User: The target is a nitroreductase from Mycolicibacter engbaekii, possibly just one domain: MTRAVNGVLTRRIRRGGRLLGNTYGLVLTTVGRRTGTLRSTPVSYFPDGDGRWLIVASAAGAPKNPAWFFNLAAHPDKVQIELPDRTVAVRAEQLHGHQRDVAWQQISSTSKLFQRYAQKTDRELPVILLTEQRAAQES

The starting nanobody is: QVQLVESGGGLVQSGDSLRLSCTASGRSVRFDFRGWYRQAPGKRRELVADISSSGTIKYADSVKGRFTISRDNTKDTVYLQMNSLKPEDTAVYYCNALNFNEKQAYWGKGTQVTVSS

In silico complex, binder last:
């Protein structure tokens, strides 16, 4: 996704607008696995209850996972999301097995776009759960 | 405007210890994470250790049990105690700090650590 397209989509998210396929959007900020620099990209998300968001490493059905997938794998506790109304620190977890299957059923039942992405590729699209992160408290 | 300055690198023998320091100066900025990366010749830069603002610590598997990260917030300084050094630890060590609200990563210029066998 180009820098110019990311800028447009980021502004749309901040205004409360929807992304391609009428999906909810968030701006995902990750730490580069190699560089240690912050990277931000707009991503569709699917709600999963309070303080929980699902995202899919679809890359629009491309054969390789997007860069942010590898960044999350390297630094799963250094993640921030921006929603229209707030910015939230989250921890990332890739879902596997039954958990992944349940989440994918939820996603695919609500989004024909993401069904089509899965059909374009042989790779199993990673499903990532983002959970609101609370700092360890000194008390 | 924000500067990170490393110190403590050098040439040592296998089995020796070194302590790296990283002091932040300039504009007062809160950091969500502070830590250390290293880059050996011909290799990619890799995380060595970091500490979050809440005190949560993470180490690379290759240094667990040998390296200890700590901080002194009154001096705006983060330390890396490196014990039982191996030739494989030879690298330039970079101090790093992250501010998510500003979307900024800060880097020191690096300090060379060389461990001879």
């Amino acid at each position: 996704m180009t820098r110019a397209v990311n800028g447009v989509l980021t502004r749309r998210i901040r205004r409360g607008g929807r992304l391609l396929g009428n999906t909810y959007g968030l701006v995902l900020t990750t730490v580069g696995r190699r560089t240690g620099t912050l990277r931000s990209t707009p991503v569709s998300y699917f709600p999963d209850g309070d303080g929980r968001w699902l995202i899919v490493a679809s890359a629009a059905g491309a054969p390789k996972n997007p860069a942010w997938f590898f960044n999350l794998a390297a630094h799963p506790d250094k993640v921030q999301i921006e929603l229209p109304d707030r910015t939230v620190a989250v921890r990332a977890e890739q879902l596997h097995g039954h958990q992944r299957d349940v989440a994918w059923q939820q996603i695919s039942s609500t989004s024909k776009l993401f069904q089509r992405y899965a059909q374009k590729t042989d790779r199993e699209l990673p499903v990532i759960l983002l959970t609101e992160q609370r700092a360890a408290q000194e008390s | 405007q924000v500067q990170l300055v490393e110190s403590g690198g050098g040439l040592v023998q296998s089995g020796d210890s070194l302590r790296l320091s990283c002091t932040a100066s300039g504009r007062s900025v809160r950091f969500d994470f502070r830590g250390w990366y290293r880059q050996a010749p011909g290799k990619r830069r890799e995380l060595v250790a970091d500490i979050s603002s809440s005190g949560t610590i993470k180490y690379a598997d290759s240094v667990k049990g040998r390296f200890t990260i700590s901080r002194d917030n009154t001096k705006d300084t983060v330390y890396l105690q490196m014990n039982s050094l191996k030739p494989e630890d030879t690298a330039v060590y970079y101090c790093n700090a992250l501010n998510f609200n500003e979307k900024q990563a800060y880097w020191g210029k690096g300090t060379q650590v060389t461990v001879s066998s």

Where does it sit?

Model: Against several target strands and the loops around Arg34 and Lys78. The nanobody's CDR3 lies along the strands, its Phe33 and Asp50 meet target Lys78, and its framework touches target Arg34 to Gly36. Every structure and binding outcome here is computed, not measured. Numbering runs sequentially along each chain, without an antibody scheme. Edited residues always belong to the binder, and their contact partners to the target.

User: What does Phe33Asn + Ser54Arg do in round one?

Model: Phe33 rests against target Lys78, while Ser54 has no steady partner. The pair is predicted to weaken binding sharply, and no reliable pose emerges. Asparagine may be a poor substitute for a ring lying against lysine's hydrocarbon stem.

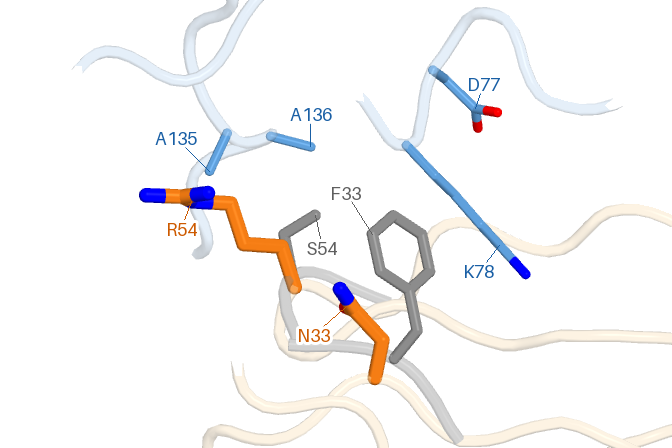
Phe33Asn + Ser54Arg overlaid on the earlier pose near target Asp77 and Lys78, with old side chains gray, new ones orange and target residues blue. Throughout, dashed lines are the polar contacts of just the one model drawn; the text follows the consensus of the predictions, so the two can differ.

User: And Phe33Ile + Lys103Gln + Gln104Val?

Model: Besides Phe33 on Lys78, this involves Lys103, which hydrogen-bonds to Thr29, and Gln104, which grazes Leu38. The variant is predicted to bind far more weakly. Its placement is uncertain, but losing both the ring and the hydrogen bond could be responsible.

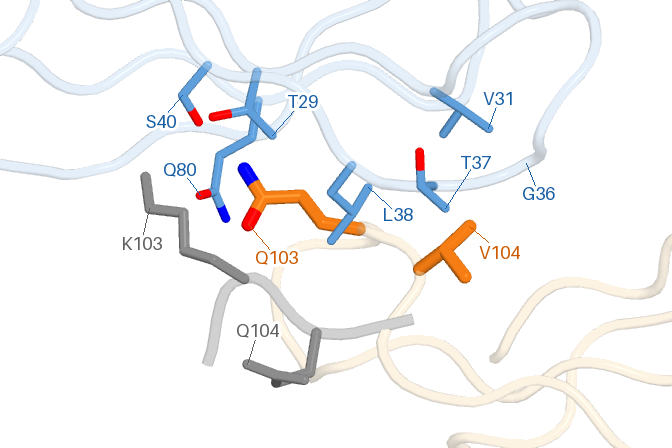
Lys103Gln + Gln104Val overlaid on the earlier pose near target Thr29 and Leu38.

User: What about Ser54Asn + Asn99Asp + Phe100Leu?

Model: Ser54 is free, Asn99 brushes Leu38, and Phe100 lies against Leu38, Lys78, Val79 and Gln80. The combination is predicted to diminish binding, with no dependable pose. A new negative charge near hydrophobic Leu38 is one possible cause.

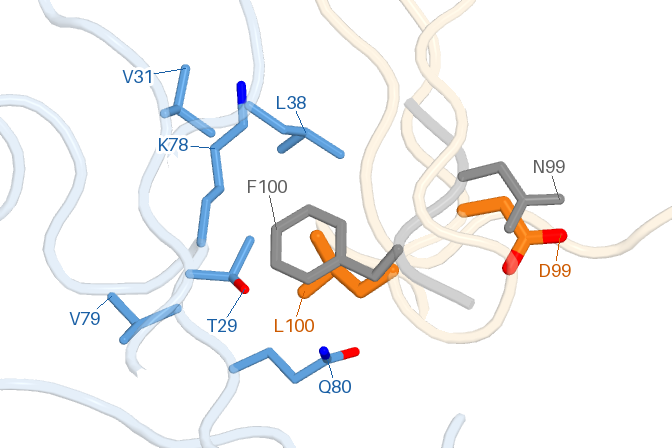
Asn99Asp + Phe100Leu near target Leu38, Lys78 and Gln80.

User: How does Phe33Glu + Asp50Tyr + Ala105Ile fare?

Model: Phe33 and Asp50 both touch Lys78, the latter through a salt bridge, and Ala105 skims Gly36 to Leu38. These edits are predicted to weaken binding greatly. The pose is unresolved, suggesting that a glutamate at 33 cannot simply replace the ring and the original bridge.

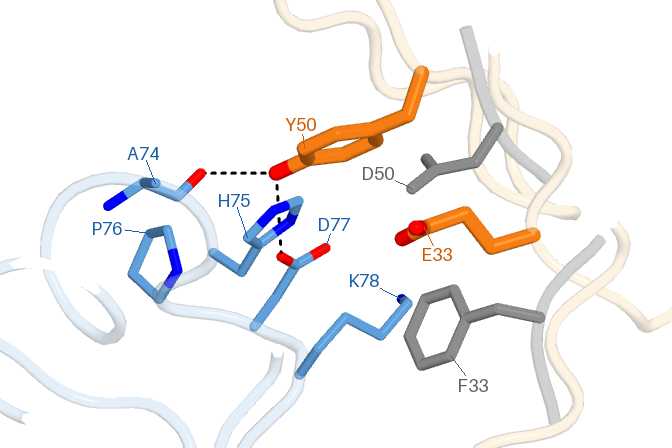
Phe33Glu + Asp50Tyr near target Asp77 and Lys78.

User: What happens with Phe100Leu + Lys103Ala?

Model: Phe100 covers Leu38 and Lys78 to Gln80, and Lys103 bonds to Thr29. The pair is predicted to strengthen binding and becomes the working design. Leu100 contacts Lys78 and Ala89, while Ala103 only grazes the target. Elsewhere, binder Phe33 gains Asp77, Tyr37 gains Thr35 and Leu98 gains Lys78, though Asp50 no longer packs against Lys78. Smaller side chains may let CDR3 settle differently.

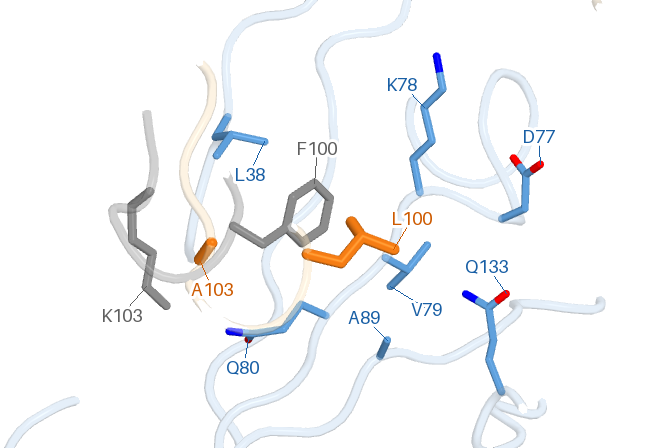
Phe100Leu + Lys103Ala near target Leu38, Lys78 and Ala89.

User: From there, Asn101Leu + Ala103Arg + Ala105Ser?

Model: Asn101 makes a backbone hydrogen bond to Thr87, Ala103 barely reaches Thr29, Leu38 and Gln80, and Ala105 sits on Leu38. This variant is predicted to bind more tightly, so it becomes the working design. Leu101 covers Thr87 to Ala89, its backbone now bonding to Gln80. Arg103 lies against Thr29 and Gln80 and forms a salt bridge with Glu82, despite positive target Arg14 nearby. Ser105 keeps Leu38, while binder Tyr37 loses Thr35. Wider coverage of the strands probably helps, though no edit is isolated.

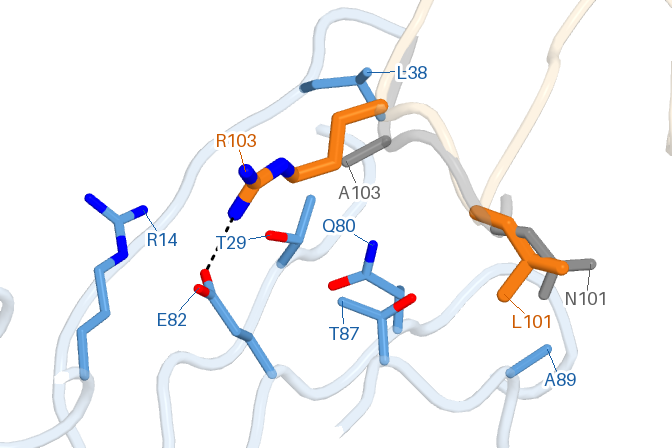
Asn101Leu + Ala103Arg near target Gln80, Glu82 and Thr87.

User: What comes of Ser54Asn + Lys58Arg?

Model: Ser54 has no lasting contact, and Lys58 hydrogen-bonds to the Ala74 backbone. Predicted binding is essentially unchanged, and the working design stays. Asn54 remains free. Arg58 keeps the bond and adds one to His75, but its charge sits near Lys78, perhaps cancelling the gain.

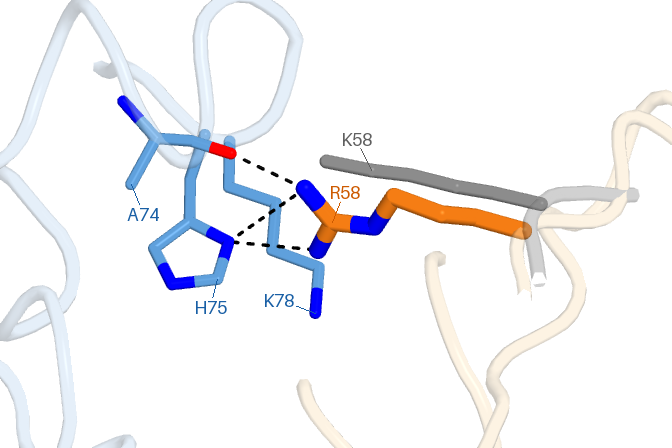
Lys58Arg near target Ala74, His75 and Lys78.

User: And Ser54Asn + Leu100Asn + Arg103Thr?

Model: Ser54 is unengaged. Leu100 touches Lys78 and Val79, with a backbone bond to Gln80, and Arg103 meets Thr29, Gln80 and Glu82. The set is predicted to diminish binding severely, leaving no trustworthy pose. Ser54Asn seemed harmless last round, so the short polar replacements in CDR3 are likelier causes.

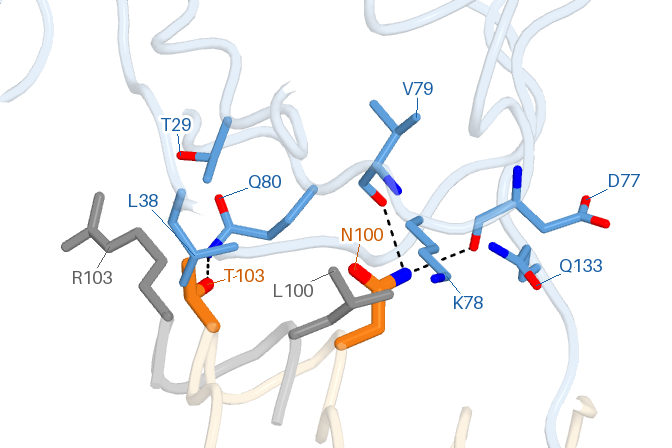
Leu100Asn + Arg103Thr near target Thr29, Lys78 and Gln80.

User: How about Ser53Arg + Ser54Thr + Leu101Pro?

Model: Neither serine has a steady partner, whereas Leu101 covers Thr87 to Ala89 and bonds to Gln80 through its backbone. The variant is predicted to bind much more weakly and cannot be placed reliably. Proline lacks a backbone NH and restricts the loop's shape, which may disrupt that bond.

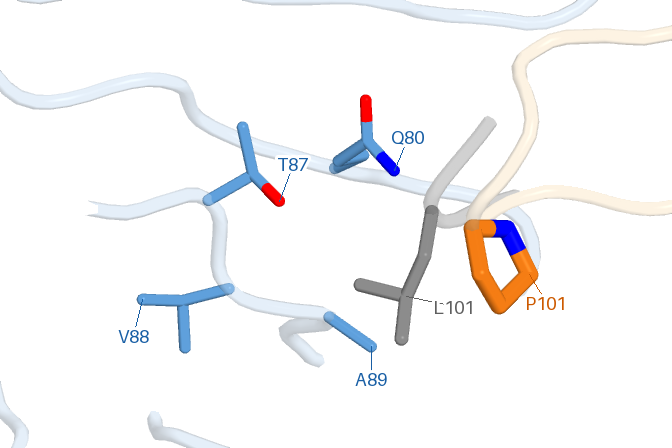
Leu101Pro near target Gln80 and Thr87 to Ala89.

User: What does Phe33Leu + Ser53Tyr + Ser54Gly give?

Model: Phe33 now lies against Asp77 and Lys78, and both serines are free. The edits are predicted to weaken binding drastically, with the pose left uncertain. Only position 33 had steady contacts, so losing its ring is a plausible cause, although bulky Tyr53 could contribute.

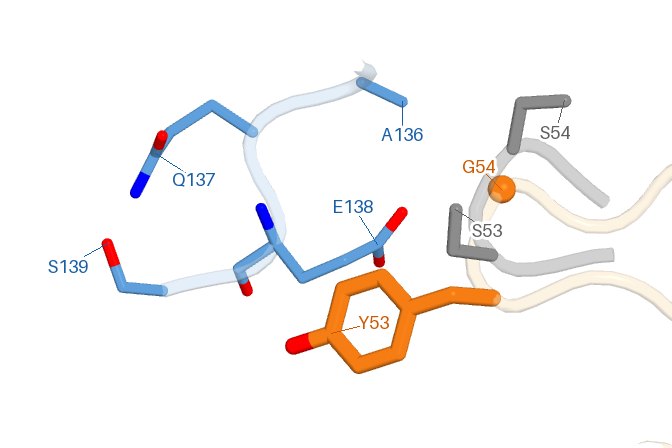
Ser53Tyr + Ser54Gly overlaid on the earlier pose near target Ala136 to Ser139.

User: And Phe33Leu + Leu98Gly?

Model: Phe33 touches Asp77 and Lys78, and Leu98 spans Leu38 and Lys78. Together the edits are predicted to diminish binding greatly. No convincing pose remains, possibly because both remove hydrophobic surface around Lys78.

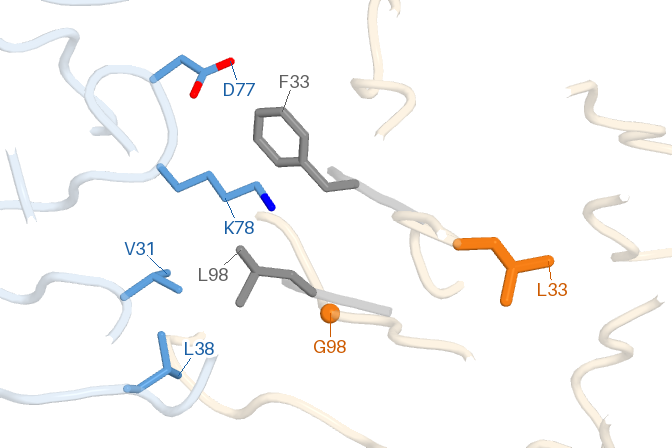
Phe33Leu + Leu98Gly overlaid on the earlier pose near target Leu38, Asp77 and Lys78.

User: What of Leu98Glu + Leu100Gly + Ser105Gly?

Model: Between them, these residues cover Leu38, Lys78 and Val79, and the Leu100 backbone bonds to Gln80. The result is predicted to bind far more weakly, without a settled pose. Glutamate probably suits Leu38 poorly, and the glycines remove packing and may loosen the loop.

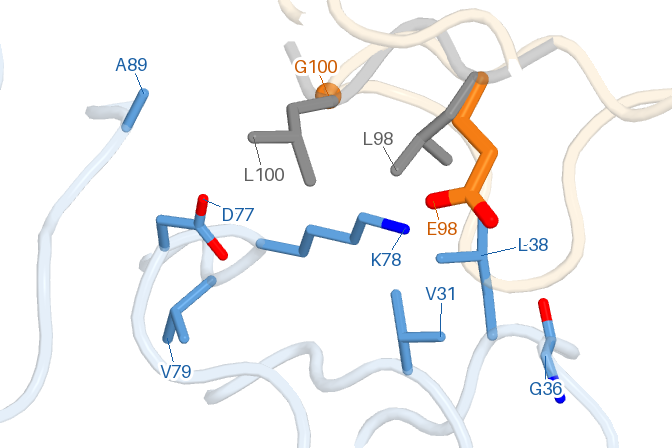
Leu98Glu + Leu100Gly overlaid on the earlier pose near target Leu38, Lys78 and Val79.

User: What happens with Arg30Asn + Leu100Phe + Arg103Lys?

Model: Arg30 has no steady partner, Leu100 sits along Lys78 to Gln80, and Arg103 reaches Thr29, Gln80 and Glu82. The trio is predicted to weaken binding markedly. Phe100 touches more of the target, including Thr29 and Leu38, and binder Ser105 gains a bond to the Leu38 backbone. However, Lys103 makes only glancing contact and loses Glu82. Binder Phe33 also loses Asp77, and Arg45 and Leu101 lose their hydrogen bonds to Thr35 and Gln80. The ring may push CDR3 out of position.

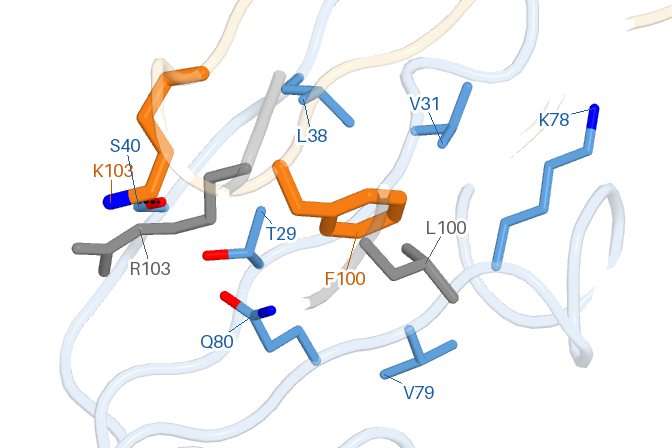
Leu100Phe + Arg103Lys near target Thr29, Leu38 and Gln80.

User: How does Phe33Trp + Ser54Gly + Leu100Ile fare?

Model: Phe33 rests on Asp77 and Lys78, Ser54 is free, and Leu100 touches Lys78 and Val79 while bonding to Gln80. This combination is predicted to boost binding and becomes the working design. Trp33 keeps the same partners, and Gly54 has none. Ile100 retains the backbone bond and adds packing against Gln80. A broader ring and a branched side chain suited to strands may both help, but their effects cannot be separated.

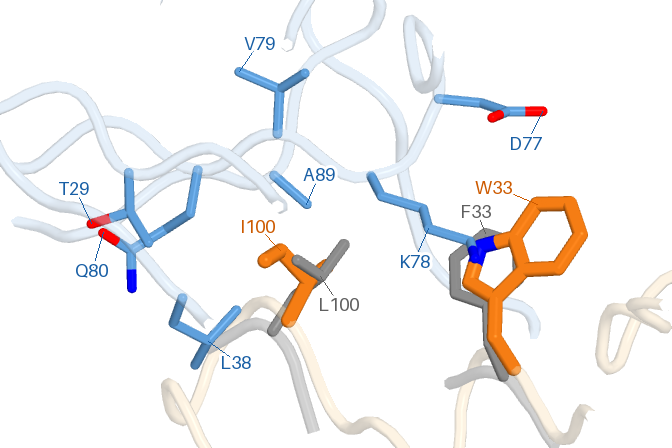
Phe33Trp + Leu100Ile near target Asp77 to Gln80.

User: Building on that, Asp50Tyr + Leu101Arg?

Model: Asp50 forms the salt bridge with Lys78, and Leu101 lies on Thr87 and Val88 while bonding to Gln80. The pair is predicted to diminish binding steeply, and no firm pose results. Tyrosine cannot form that bridge, and charged arginine may fit poorly where leucine packed.

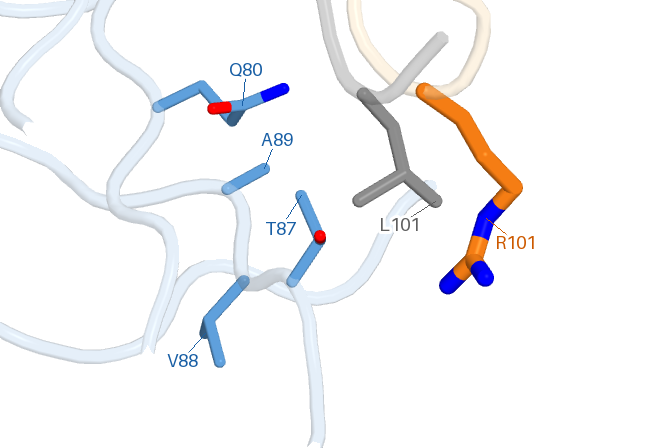
Leu101Arg overlaid on the earlier pose near target Gln80 and Thr87 to Ala89.

User: And Asp32Leu + Lys58Tyr + Ile100Asn?

Model: Asp32 has no steady contact, Lys58 now forms a salt bridge with Asp77, and Ile100 lies along Lys78 to Gln80. The variant is predicted to bind much more weakly, with no dependable placement. Losing a charge pair and hydrophobic packing together could explain it.

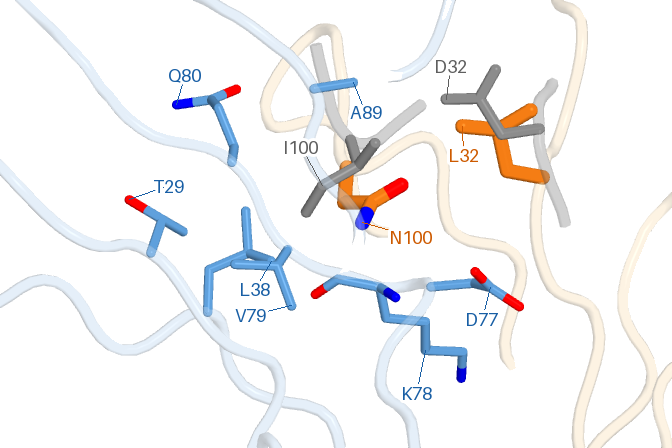
Asp32Leu + Ile100Asn near target Lys78, Val79 and Gln80.

User: What about Arg103Lys + Ser105Ala?

Model: Arg103 lies against Thr29 and Gln80, near Arg14, and Ser105 touches Leu38. The edits are predicted to weaken binding. Both new residues keep those partners, while binder Leu98 loses Leu38. That hints at a shift in CDR3, but the contacts offer little further explanation.

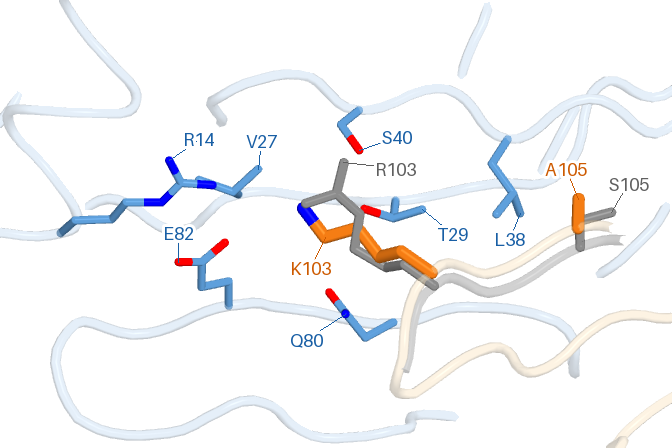
Arg103Lys + Ser105Ala near target Thr29, Leu38 and Gln80.

User: Which design comes out best overall?

Model: The working design from round fourteen: QVQLVESGGGLVQSGDSLRLSCTASGRSVRFDWRGWYRQAPGKRRELVADISSGGTIKYADSVKGRFTISRDNTKDTVYLQMNSLKPEDTAVYYCNALNILERQSYWGKGTQVTVSS

Relative to the start, it carries Phe33Trp + Ser54Gly + Phe100Ile + Asn101Leu + Lys103Arg + Ala105Ser. It is predicted to bind far more tightly, though confidence in the modelled interface is only moderate.

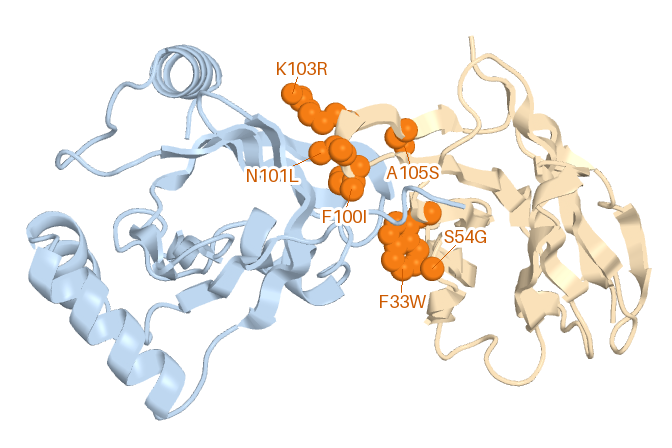
The whole final complex, with the target pale blue, the binder pale orange and side chains that differ from the start as orange spheres.

User: So what does this target want from a binder?

Model: The predictions favor surrounding target Lys78 with an aromatic ring at binder position 33, leucine at 98 and aspartate at 50, while binder Lys58 pairs with target Asp77. Along the target's strands, they favor isoleucine or leucine at 100 and leucine at 101, both with backbone bonds to Gln80. Arginine at 103 is favored against target Thr29 and Gln80, with a small residue at 105 on target Leu38. Position 54 makes no steady contact and appears tolerant.

They disfavor nonaromatic residues at 33, tyrosine at 50, glycine or glutamate at 98, asparagine, glycine or a return to phenylalanine at 100, and proline or arginine at 101. Because every round combines edits, these preferences are inferred rather than established individually.